# Designing a minibinder for ribosomal RNA large subunit methyltransferase H

The target is ribosomal RNA large subunit methyltransferase H from Ruminiclostridium cellulolyticum.

Target sequence: MKITIAAVGKLKEKYLKEAVSEYSKRLSRFTEIEIIEVDDEYAPDSLSVAQESQVKKKEAERLLKRVKQGSYVVLLDLAGEQTTSSGFSAKLENVMLSGNSHITFIIGGSLGLDQSLIKVADYRLCLSKMTYPHQLARVILMEQIYRAFKIIKNETYHK

Starting binder: GEEEENERLRVRFYALAEATRRRFDSEMLAGVIAFGAMLVEERTDIPFAARFLEKAVAEIEKALQ

A model of the two together, with the target as the first chain:
Amino acid sequence: MKITIAAVGKLKEKYLKEAVSEYSKRLSRFTEIEIIEVDDEYAPDSLSVAQESQVKKKEAERLLKRVKQGSYVVLLDLAGEQTTSSGFSAKLENVMLSGNSHITFIIGGSLGLDQSLIKVADYRLCLSKMTYPHQLARVILMEQIYRAFKIIKNETYHK
Amino acid sequence: GEEEENERLRVRFYALAEATRRRFDSEMLAGVIAFGAMLVEERTDIPFAARFLEKAVAEIEKALQ
Repeated sequence: MKITIAAVGKLKEKYLKEAVSEYSKRLSRFTEIEIIEVDDEYAPDSLSVAQESQVKKKEAERLLKRVKQGSYVVLLDLAGEQTTSSGFSAKLENVMLSGNSHITFIIGGSLGLDQSLIKVADYRLCLSKMTYPHQLARVILMEQIYRAFKIIKNETYHK
Repeated sequence: GEEEENERLRVRFYALAEATRRRFDSEMLAGVIAFGAMLVEERTDIPFAARFLEKAVAEIEKALQ
């Protein structure tokens, strides 16, 4: 089992890097975990709609080059499906039982998602309807993945 | 013991969160507080929630100087 998190932008702050490292360590007992960071696109101080679209498109192109063919693609998307921790755990378990050994989570940039990402997604997940800073998304996602494995393993243990 | 330490950390977490909201208008800190509060209220990892908020405040405070 392998999980890849492919995200736009490098984490800048030490506390965020340390949090991601902590969750990677916790997750390593359950799955191979890989975190891929692609460069964000330079943007001037103000952007037209056309310039925003170009930034999103270039960032999506960088992400898509890192998505391995055959992985199950989960796109983090505010327009995606909301769920509970239990629901997310059940979803991940069903994906794995359906023969998927590699799941790739995609986190877009701060300007949002290009349509090319939406087209390739096998599942669109909304972590929260409330907005959260882009760089925090990795930490939130990793907590939810860790929680999902804890739920899956407890059910397996009791069987 | 651990239960007493977790209660101390829970109290410290909310005290820091309240002070932070009064001191800063920061979407990042608001997000960190919301994430930490989820961990505290679900009793999943109170020590981590407290450390994460403390480090976030310290680094953002330093960056603003």

All structures and binding effects described here are predicted by computer, not measured in a lab.

## Helix 2 and its neighbors

The first mutant combines E27I and G31I, and computed binding goes down sharply. In the starting design, which is the current lead, binder Glu27 and Gly31 on helix 2 graze the target's Pro133, and Gly31 also brushes Leu136. The mutant has no reliable docked position. Glycine lets a helix approach a surface closely, so a branched isoleucine may crowd this spot.

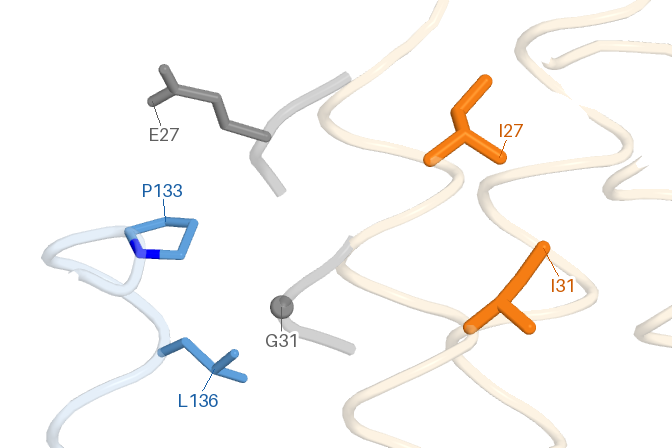
G31I and E27I overlaid on the earlier pose near target Pro133 and Leu136, with old side chains gray, new ones orange and target residues blue. The close-ups each come from a single predicted structure, whose polar contacts are dashed; the text goes by what most predictions agree on, which may be fewer bonds.

With V11A, A34M and M38R, computed binding falls a long way. Binder positions 11 and 34 make no lasting target contact before or after. Met38 on helix 2 skims the target's Glu143, Gln144 and Arg147, while Arg38 forms a salt bridge with Glu143 but sits near the equally positive Arg147. The binder also docks differently, so the loss cannot be pinned on one mutation.

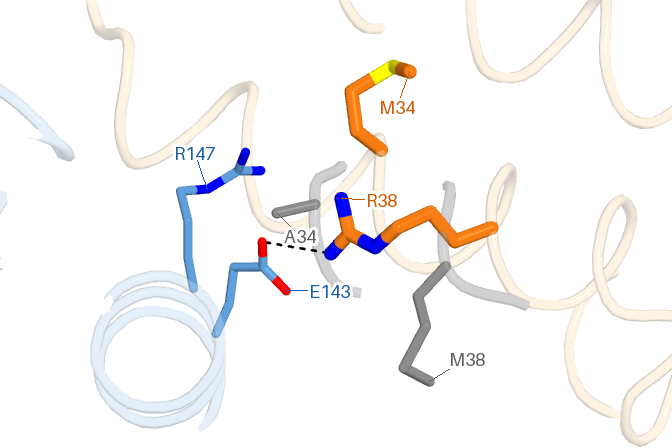
M38R and A34M near target Glu143 and Arg147, with the old binder overlaid on the new pose.

G31A, V32P and F48Y together send computed binding steeply down, leaving the binder's placement uncertain. Its Gly31 and Val32 lie lightly against target Leu136, while Phe48 on helix 3 rests on target Ala19, Glu22 and Tyr23. Proline lacks the backbone hydrogen that a helix needs, making it a plausible culprit, though the added methyl at 31 and hydroxyl at 48 could also matter.

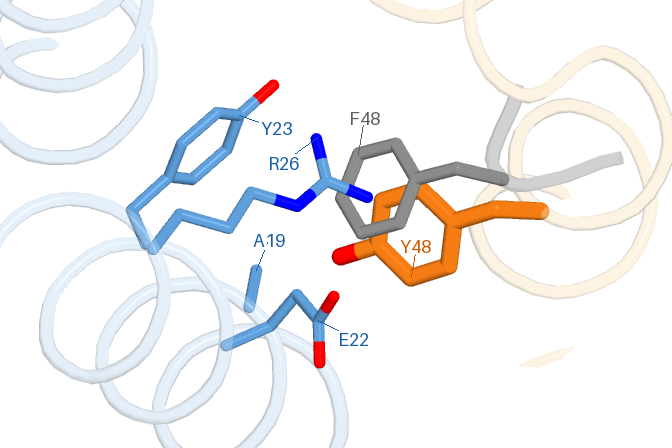
F48Y overlaid on the earlier pose beside target Ala19, Glu22, Tyr23 and Arg26.

## Helix 3 and the loop before it

Computed binding drops heavily for F52Y, K55H and A56L, all on helix 3. In the current lead, Phe52 nestles among the target's Tyr15, Leu16, Ala19 and Leu136, Lys55 forms a salt bridge with Glu18, and Ala56 lies against Tyr15. No dependable complex emerges for the mutant. A hydroxyl may be unwelcome in that greasy patch, and histidine has neither lysine's reach nor its steady charge.

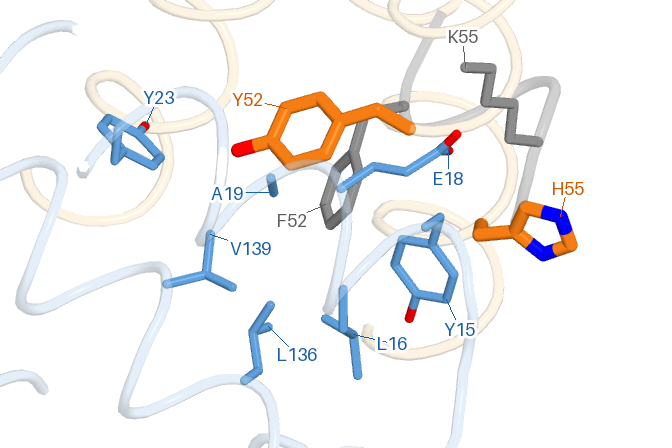
F52Y and K55H with target Tyr15, Leu16, Glu18, Ala19, Tyr23, Leu136 and Val139.

Pairing D45Q with F48I also takes computed binding far down, with no settled binding mode. Asp45, in the binder's loop, normally makes a salt bridge with target Arg26, which neutral glutamine cannot reproduce. Isoleucine keeps position 48 hydrophobic but lacks the flat ring that covered target Ala19, Glu22 and Tyr23. Either change could be responsible.

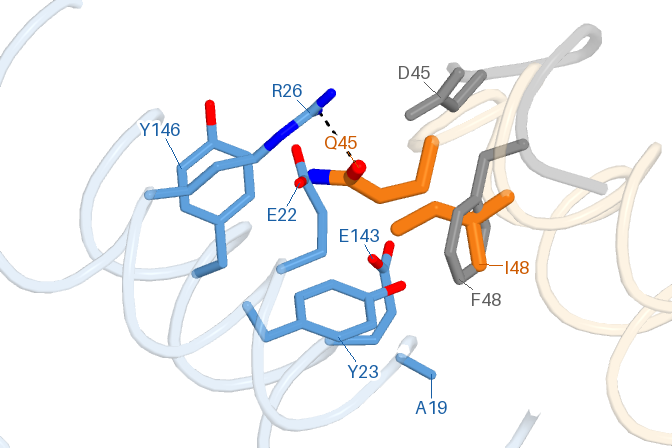
F48I and D45Q with target Ala19, Glu22, Tyr23, Arg26, Glu143 and Tyr146.

The mutant L39F, F48L and F52L shows a large fall in computed binding. It puts a ring on helix 2, where Leu39 leans on target Glu143, and removes the rings that helix 3 presents around target Ala19. All the replacements are nonpolar, yet the docking becomes unreliable, suggesting that shape matters as well as greasiness.

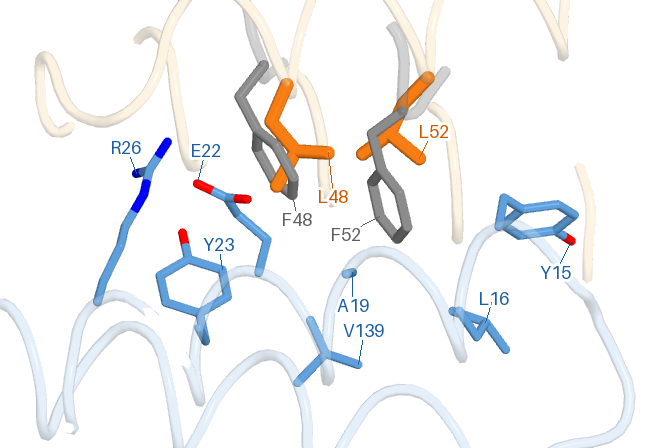
F52L and F48L with target Tyr15, Leu16, Ala19, Glu22, Tyr23, Arg26 and Val139.

For L39H, K55F and E59Y, computed binding goes well down and the binder finds no clear seat. Its Glu59 lies uncomfortably near target Glu13, but it also rests against Lys14 and Tyr15 and hydrogen bonds to their backbone. Tyrosine removes the like charge at the likely cost of those bonds. Meanwhile, Phe55 cannot pair with target Glu18, and His39 makes the contact with Glu143 more polar.

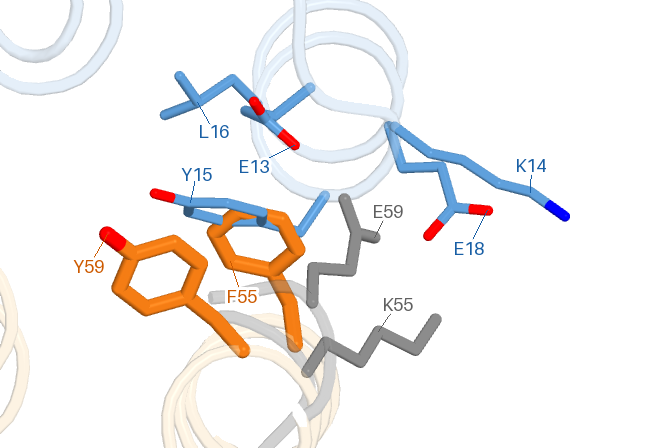
E59Y and K55F overlaid on the earlier pose near target Glu13, Lys14, Tyr15, Leu16 and Glu18.

## Where helices 2 and 3 meet the target

L39Y with F52M lowers computed binding greatly, and the modelled complex is too uncertain to read new contacts from. Tyrosine asks for more room than binder Leu39 occupies beside target Glu143. Flexible methionine may fill the patch around target Tyr15, Leu16, Ala19 and Leu136 less snugly than Phe52 does.

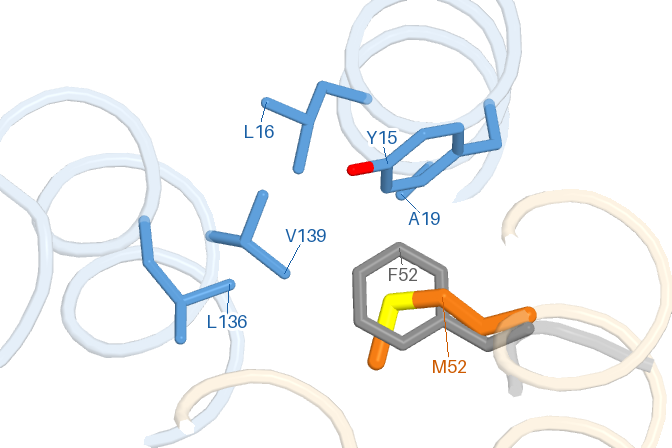
F52M among target Tyr15, Leu16, Ala19, Leu136 and Val139.

Computed binding plunges with M28Y and F48A. Binder Met28 on helix 2 sits against target Pro133, where a stiff tyrosine might fit less easily. Alanine at 48 removes nearly all of the side chain that met target Ala19, Glu22 and Tyr23. The binder loses its well-defined position, though the two effects cannot be separated.

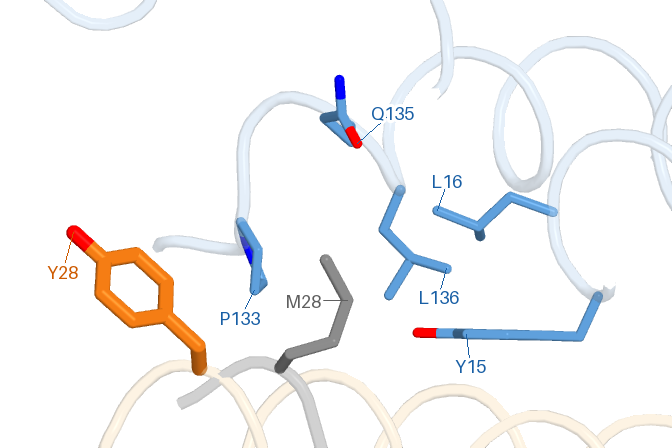
M28Y overlaid on the earlier pose near target Tyr15, Leu16, Pro133, Gln135 and Leu136.

D45Y and F48W bring another large drop in computed binding, again without a trustworthy docking. The binder gives up the charge that paired with target Arg26 and enlarges the ring beside Tyr23. Mutants with smaller and larger residues at 48 have now both lost ground, hinting at a close fit for phenylalanine, although each carried other mutations.

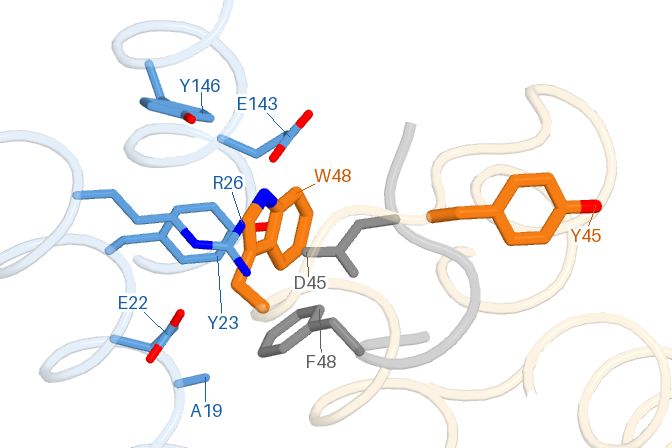
F48W and D45Y overlaid on the earlier pose with target Ala19, Glu22, Tyr23, Arg26, Glu143 and Tyr146.

## The loop and the contacts around it

With T44S and K55R, computed binding goes up. In the binder's loop, Thr44 only brushes target Glu143 and Arg147, whereas Ser44 hydrogen bonds to Arg147 and rests against Tyr157. Shedding a methyl group may let the hydroxyl find a better angle. Arg55 preserves the salt bridge with target Glu18, though binder Glu59 now lies near that acid too. Both mutations carry forward into the new current lead.

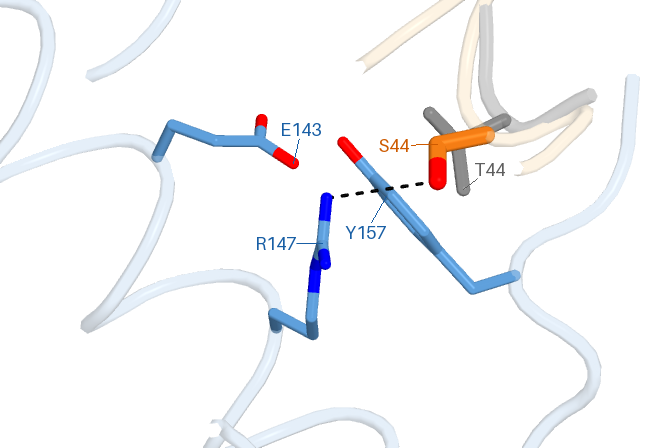
T44S with target Glu143, Arg147 and Tyr157.

Adding F35A, L39I and S44P to that lead drives computed binding far down and leaves the docking unresolved. Binder Phe35 on helix 2 spans target Val139, Ile140 and Glu143, a surface alanine is too small to cover. Proline has no hydroxyl to offer target Arg147, and isoleucine moves the branch point of the side chain facing Glu143. Any of these could contribute.

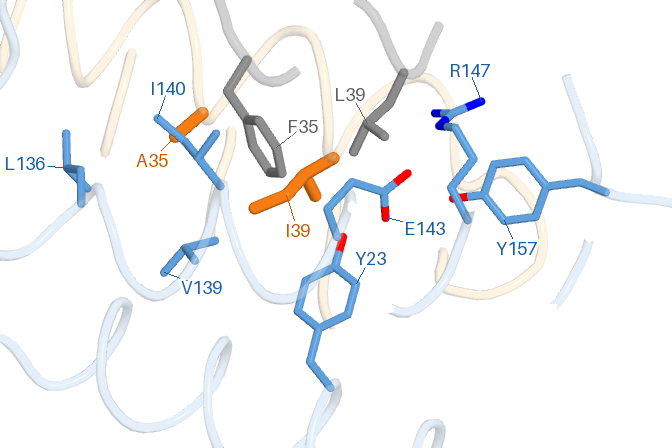
F35A and L39I with target Tyr23, Leu136, Val139, Ile140, Glu143, Arg147 and Tyr157.

R43E with R55K leaves computed binding about level, and the current lead stays. Binder Arg43 in the loop glances off target Tyr157, His158 and Lys159, while Glu43 keeps only a faint touch on Tyr157. Lys55 bridges to target Glu18 just as arginine does. Either positive residue seems to serve, which points toward Ser44 for the earlier gain, unless the two mutations here offset each other.

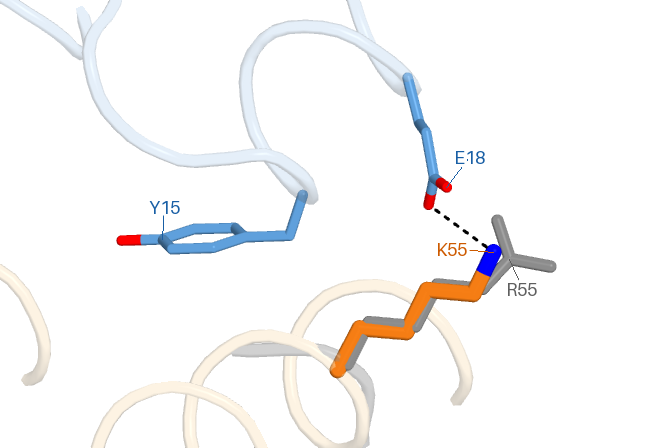
R55K beside target Tyr15 and Glu18.

## The flanks of the interface

Under F52I and A56W, computed binding goes down by a wide margin, and no convincing complex forms. Both binder positions face target Tyr15. Isoleucine takes away the ring that also reaches Leu16, Ala19 and Leu136, while tryptophan puts great bulk where a methyl group sufficed. Together with the earlier A56L mutant, this hints at limited room at 56.

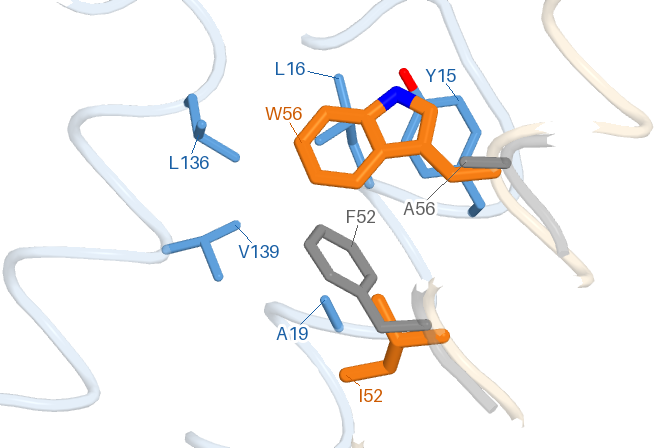
F52I and A56W overlaid on the earlier pose with target Tyr15, Leu16, Ala19, Leu136 and Val139.

The combination A19S, V32L and S44T lowers computed binding. Binder position 19, on helix 1, has no persistent target contact either way. Leu32 presses more firmly on target Tyr15 than valine did, and as the binder shifts, its Phe52 also meets Val139. Thr44, however, loses the hydrogen bond to target Arg147 and the contact with Tyr157, which may outweigh the added packing.

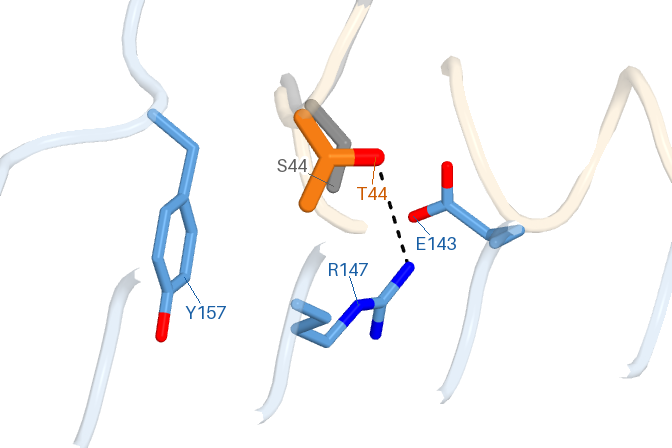
S44T with target Glu143, Arg147 and Tyr157.

With A19E, M38R and R43E, computed binding goes up, and this mutant becomes the current lead. Binder Arg38 replaces methionine's light touch with a salt bridge to target Glu143, despite the nearby Arg147. Glu19 makes no lasting target contact, and Glu43 gives up arginine's faint ones, so the contacts reveal no benefit from either. The new bridge is a tempting explanation, but it also appeared in the much poorer mutant with V11A and A34M, so its value probably depends on context.

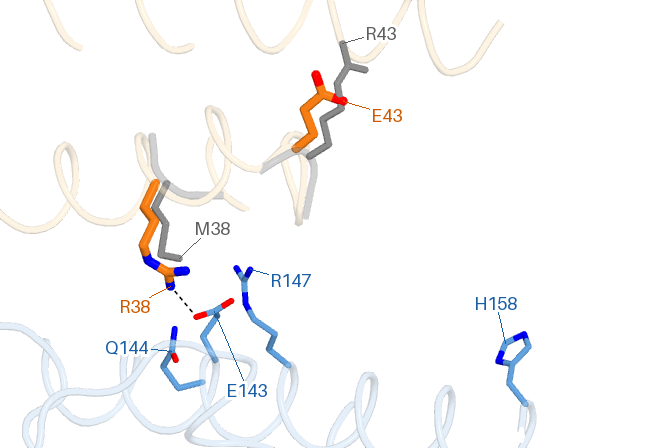
M38R and R43E with target Glu143, Gln144, Arg147 and His158.

## What this target wants from a binder

The best design carries A19E, M38R, R43E, T44S and K55R. Its computed binding is far above that of the start, and its interface is predicted with confidence.

Final binder: GEEEENERLRVRFYALAEETRRRFDSEMLAGVIAFGARLVEEESDIPFAARFLERAVAEIEKALQ

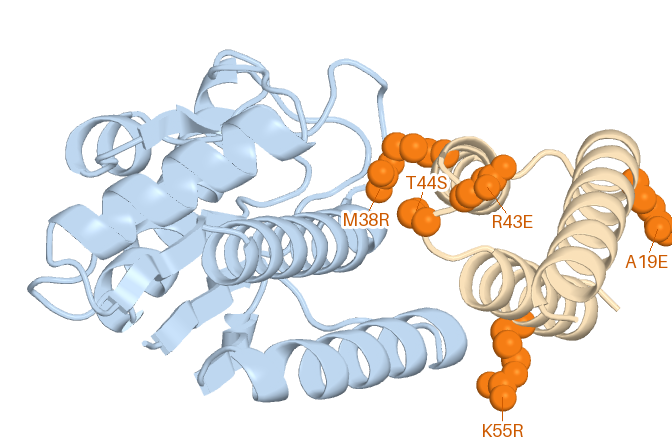
The final complex, with the target pale blue, the binder pale orange and side chains that differ from the start as orange spheres.

The predictions favor a hydrophobic core built on the binder's phenylalanines: Phe35 against target Val139, Ile140 and Glu143, Phe48 against Ala19, Glu22 and Tyr23, and Phe52 against Tyr15, Leu16, Ala19 and Leu136. Binder Met28, Leu39 and the small Ala56 complete the fit at target Pro133, Glu143 and Tyr15, respectively.

Around that core, they favor complementary polar groups. Binder Glu42 and Asp45 supply acids for target Arg147 and Arg26, arginine or lysine at 55 meets Glu18, and Arg38 can pair with Glu143. Binder Ser44 offers a small hydroxyl to Arg147, and Glu59 holds the backbone of Lys14 and Tyr15. Some like charges are tolerated, including binder Arg38 near target Arg147, Arg51 near Arg26 and Glu59 near Glu13.

The predictions argue against replacing those phenylalanines or Leu39, adding bulk at 31 or 56, putting proline in helix 2, or removing the charges at 45 and 55. Because every mutant combined mutations, these cautions describe patterns rather than isolated effects. Overall, the computed results favor keeping the core intact and refining the polar contacts at its edge.